The starting design was a 124-residue nanobody directed at a bacterial carrier domain-containing protein. All structures and binding changes described here were computed, not measured in the lab.

Target sequence: MGHAGRVRATFLDLVQTSDAAPPPDPFVRDIVDILRRVSRLPIEPTLDSELLADLGFDSLQVLELVGEIEDHFKITVPPNDLARVRTVAQVAAEVRALVATPERRA

Starting nanobody: QVQLQESGGGLEQAGDSLRLSCAASGLTVISYTMGWFRQAPGKEREFVAYIRGGGDSTYYTNSVKGRFTISRDNAKNTVYLQMNSLKPEDTAVYYCARINERAFNINSDEDHYWGQGTQVTVSS

With residues numbered sequentially along each chain, the binder sat against a largely helical surface. Binder T33, Y50, R52, I99 and E101 surrounded target L60, while binder F47, Y50 and I106 lay against target L63. Hydrogen bonds linked the binder to target S59, E64, G67, E70, D71 and N80. Each design was compared with its parent sequence, the best obtained up to that point.

## Design 1: R52Y

Binder R52, in CDR2, touched target L60 and lay near the like-charged target R40. R52Y was predicted to hinder binding, and the parent was kept. Tyrosine still touched L60 and removed the charge pairing, so the contacts did not explain the loss.

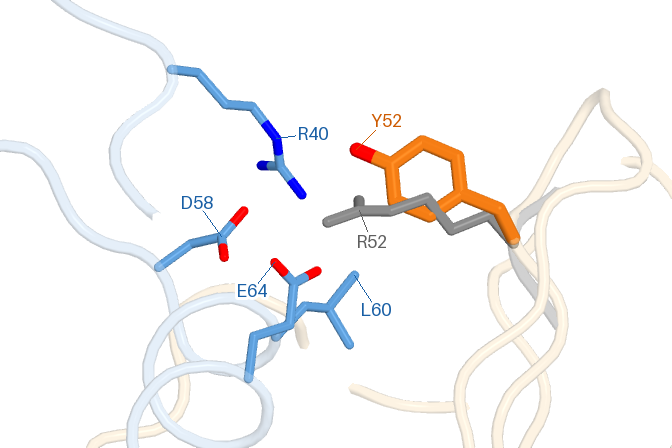
R52Y near target R40, D58, L60 and E64, with the old side chain gray, the new one orange and target residues blue. In every panel, a dashed line is a polar contact in that particular model; a bond that most other predictions lack is treated as absent in the text.

## Design 2: I106P

Binder I106, in CDR3, rested against target S59 and L63. The modeled complex suggested that I106P tightened binding, and it was carried forward. Proline kept these contacts and reached target V62. Binder N100 and A103 made new backbone hydrogen bonds with target S59, and binder E44 met target P79. The rigid ring may have steadied the loop in a shape suited to this helix.

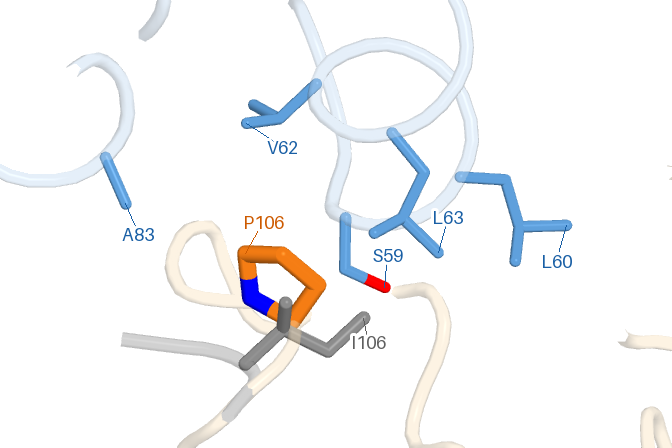
I106P with target S59, L60, V62, L63 and A83.

## Design 3: Y59F/I99M/R102E

In the parent, binder Y59 (CDR2) touched target E64, binder I99 (CDR3) touched target L60, and binder R102 (CDR3) had no stable partner. Together the mutations were predicted to make a tighter binder, which became the parent. F59 added target L63, M99 stayed on L60 and E102 remained free, while a salt bridge from binder K65 to target D71 disappeared. Better nonpolar packing may have contributed, but no mutation could be credited alone.

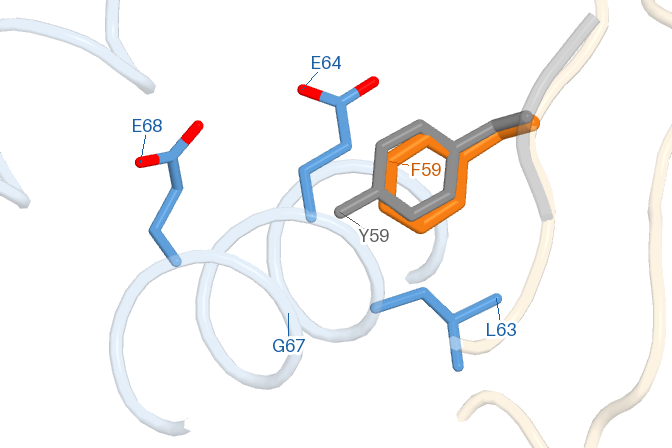
Y59F with target L63, E64, G67 and E68.

## Design 4: E101D/F104L

In CDR3, binder E101 hydrogen-bonded through the backbone to target S59, touched target L60 and lay near the like-charged target D58. Binder F104 nestled among target L51, L52, F57, V62 and A83. Predicted affinity fell far below the parent's. D101 kept the backbone bonds but lost L60, and L104 retained only V62. Binder P106 also lost target S59 and V62, and binder E44 its salt bridge to target R84. The smaller side chains probably left nonpolar surface uncovered, though their effects were not separated.

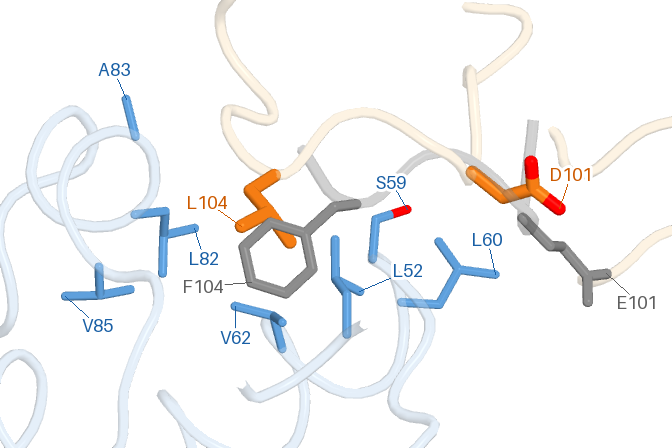
E101D/F104L with target L52, S59, L60, V62, L82, A83 and V85.

## Design 5: F59Q/E101A/P106N

Binder F59 touched target L63 and E64, binder E101 target S59 and L60, and binder P106 target S59, V62 and L63. This design was expected to bind far worse than the parent. It could not be placed reliably on the target, perhaps because smaller or more polar residues covered the helix poorly.

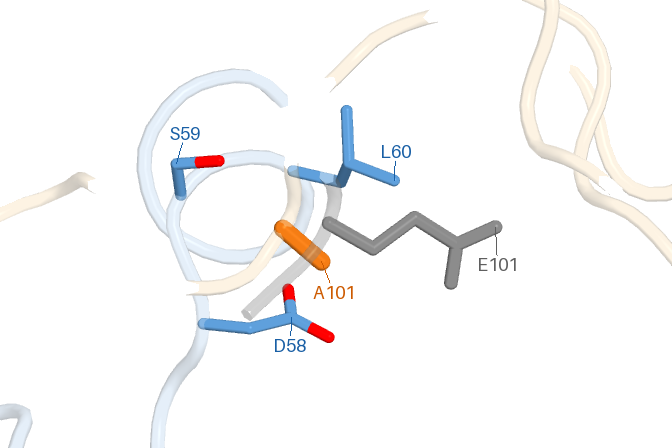
E101A with target D58, S59 and L60.

## Design 6: R52W/E101Y/F104T

Binder R52 and E101 flanked target L60, and binder F104 occupied the hydrophobic pocket around target F57. The combination was predicted to hinder binding severely. No dependable complex emerged. Threonine may have underfilled the pocket, or the new aromatic rings may have crowded L60.

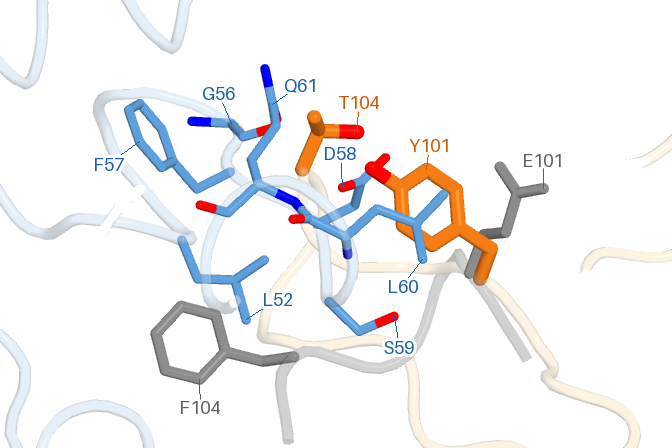
E101Y/F104T, overlaid on the parent pose, with target L52, G56, F57, D58, S59, L60 and Q61.

## Design 7: S31D/H112N

Neither binder S31 (CDR1) nor H112 (CDR3) touched the target consistently. Modeling suggested that the pair tightened binding, and both mutations were carried forward. The new residues also lacked stable partners, leaving the gain unexplained by contacts.

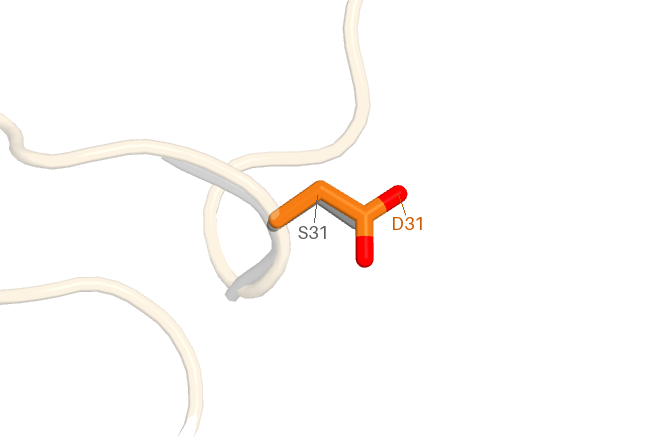
S31D, with no target residue close enough to be drawn.

## Design 8: A103L

Binder A103, in CDR3, formed a backbone-to-backbone hydrogen bond with target S59. A103L was predicted to make a looser binder and was not retained. The bond survived, and binder R52 gained a salt bridge to target E64. Leucine found no new packing, but the contacts offered no clear cause for the decline.

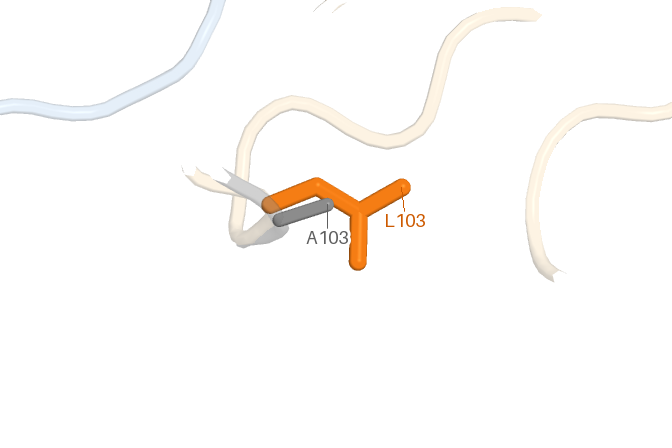
A103L, with no target residue within drawing range.

## Design 9: T33R/Y50R/F104Y

Binder T33 (CDR1) touched target L60, and binder Y50 (CDR2) covered target L60 and L63 while hydrogen-bonding to target E64. Binder F104 filled the pocket. Computed affinity was far poorer than the parent's, and the binding orientation became uncertain. Charges beside the leucines or a hydroxyl in the nonpolar pocket could each have been costly.

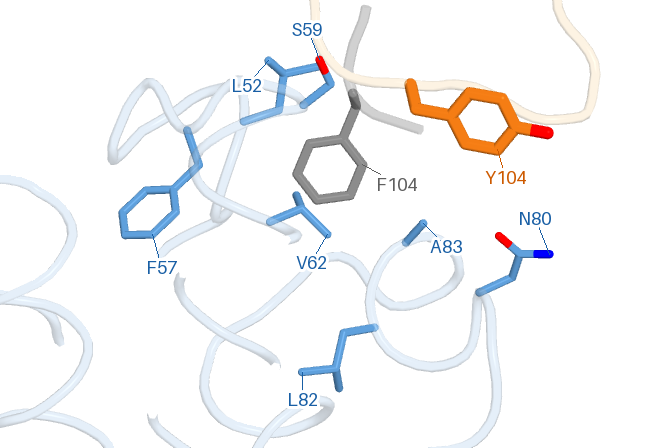
F104Y, overlaid on the parent pose, with target L52, F57, S59, V62, N80, L82 and A83.

## Design 10: F104P/P106L

Binder F104 sat in the pocket, with binder P106 nearby on target S59, V62 and L63. The design was expected to bind much worse. P104 only grazed target L52, S59 and A83, and L106 exchanged V62 for target L60. Backbone bonding to S59 was reduced, and binder N105 lost target A83. Moving the proline probably both emptied the pocket and reshaped CDR3.

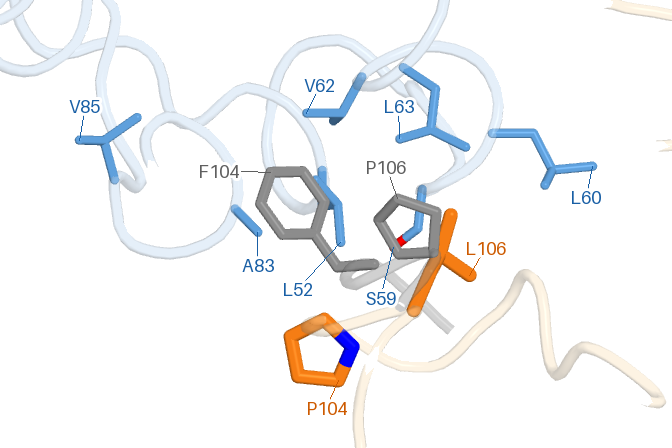
F104P/P106L with target L52, S59, L60, V62, L63, A83 and V85.

## Design 11: F104V

Binder F104 contacted target L51, L52, F57, V62 and A83. On its own, F104V was predicted to hinder binding strongly. Valine reached only L52, and binder P106 lost V62, although binder R52 gained a salt bridge to target E64. Hydrophobicity alone was apparently insufficient, and the pocket seemed to need the size and shape of phenylalanine.

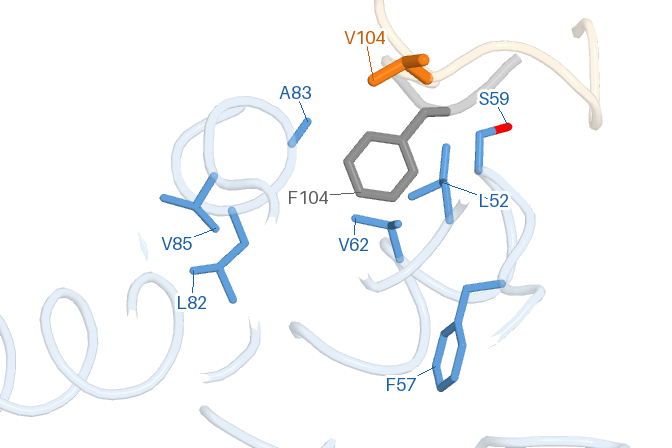
F104V with target L52, F57, S59, V62, L82, A83 and V85.

## Design 12: T33L/M99L

Binder T33 and M99 both leaned on target L60. The model suggested that this pair greatly loosened binding, and it yielded no reliable placement. Although leucine suits a nonpolar surface, its branched shape may have fitted poorly at one or both positions.

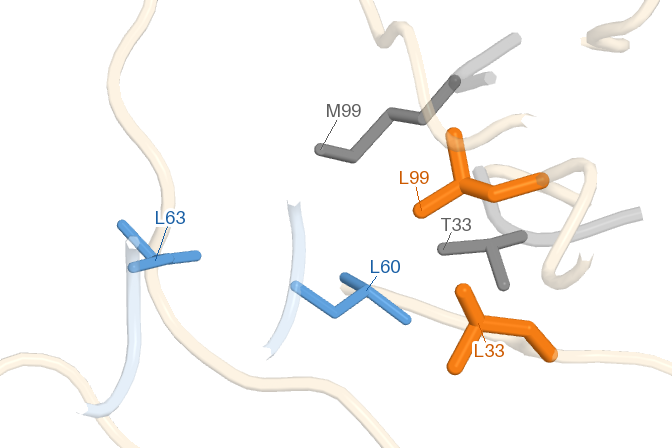
T33L/M99L with target L60 and L63.

## Design 13: R52L/E101H/N105H

Binder R52 touched target L60, binder E101 engaged target S59 and L60, and binder N105 (CDR3) touched target A83. The mutations were predicted to make a far looser binder. The complex was too uncertain for contacts to be assigned or a responsible mutation identified.

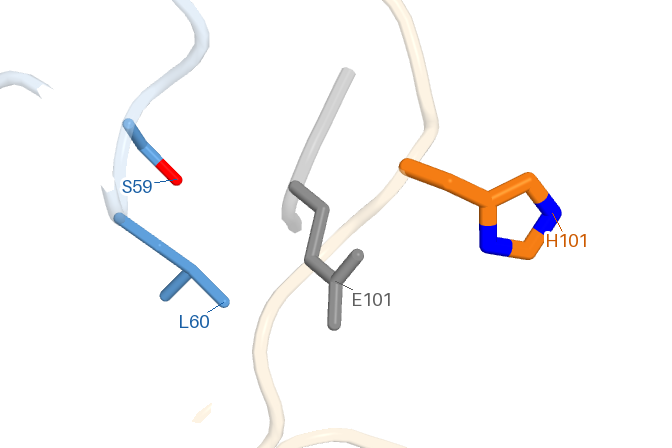
E101H, overlaid on the parent pose, with target S59 and L60.

## Design 14: Y50I

Binder Y50 lay across target L60 and L63 and hydrogen-bonded to target E64. Predicted affinity for Y50I was below the parent's. Isoleucine kept the leucine contacts but could not bond to E64. Binder M99 also lost L60, and binder E101 its backbone bond to target S59. Tyrosine therefore appeared to supply a polar link and to support neighboring contacts.

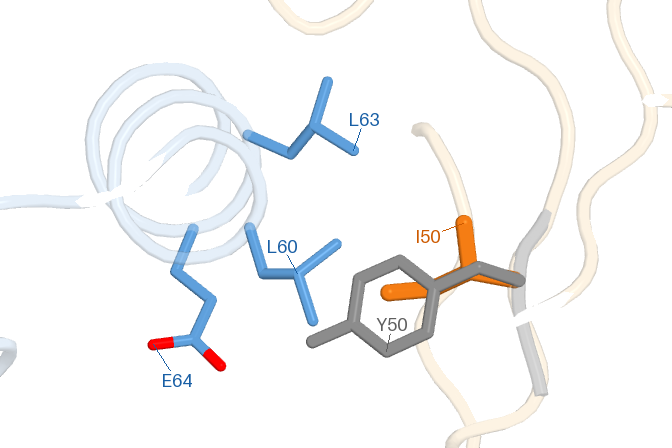
Y50I with target L60, L63 and E64.

## Design 15: Y50V/P106E

Binder Y50 engaged target L60, L63 and E64, while binder P106 rested on target S59, V62 and L63. This design was expected to bind far worse, and its position on the target was unresolved. Valine lacked tyrosine's reach and hydroxyl, and glutamate may have been unwelcome against nonpolar V62 and L63.

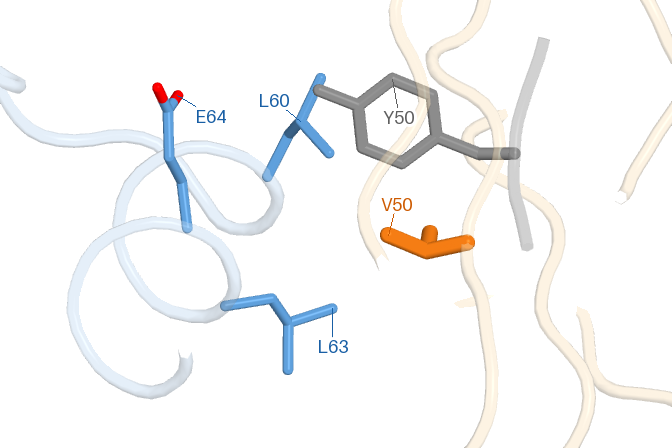
Y50V with target L60, L63 and E64.

## Design 16: Y50K/R52W

Binder Y50 and R52 both touched target L60, with Y50 also engaging target L63 and E64. The pair was predicted to hinder binding severely, and no trustworthy arrangement was obtained. Lysine could in principle have paired with E64, but losing the ring or adding bulky tryptophan may have outweighed this.

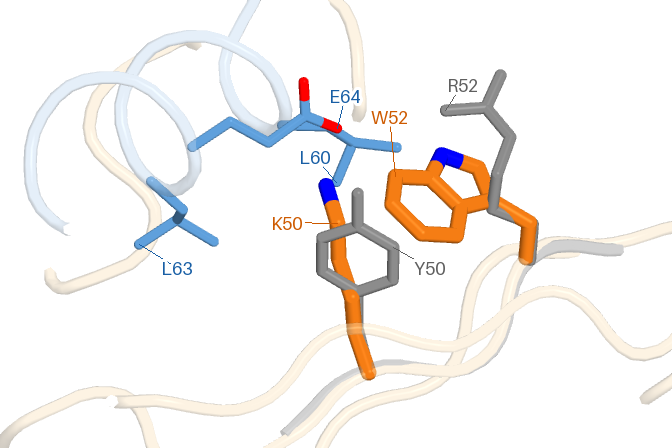
Y50K/R52W, overlaid on the parent pose, with target L60, L63 and E64.

## Final design and target preferences

Design 7, carrying S31D/Y59F/I99M/R102E/I106P/H112N, was the best overall. Its interface was modeled with confidence, and its predicted binding was far better than that of the starting design.

Final sequence: QVQLQESGGGLEQAGDSLRLSCAASGLTVIDYTMGWFRQAPGKEREFVAYIRGGGDSTFYTNSVKGRFTISRDNAKNTVYLQMNSLKPEDTAVYYCARMNEEAFNPNSDEDNYWGQGTQVTVSS

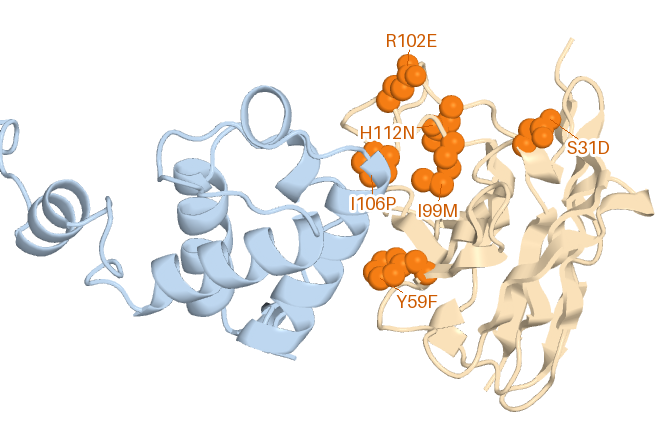
The final complex, with the target pale blue, the binder pale orange and side chains that differ from the start as orange spheres.

The predictions favored phenylalanine at binder position 104, filling the pocket of target L51, L52, F57, V62 and A83. They also favored tyrosine at binder 50, covering target L60 and L63 while bonding to E64, and proline at binder 106, beside a CDR3 backbone hydrogen-bonded to target S59. Arginine at binder 52 and alanine at 103 outperformed tyrosine and leucine, respectively, for unclear reasons.

Binder T33, F59, M99 and E101 completed the packing around target L60 and L63, although none was tested alone. Binder E44, N62 and N107, never varied, provided polar links to target G67, E70, D71, N80 and R84.

The predictions argued most clearly against shrinking binder F104 or removing the ring and hydroxyl of binder Y50. Added charge or bulk against the target's L60–L63 patch also appeared unfavorable, though that evidence came largely from combined mutations.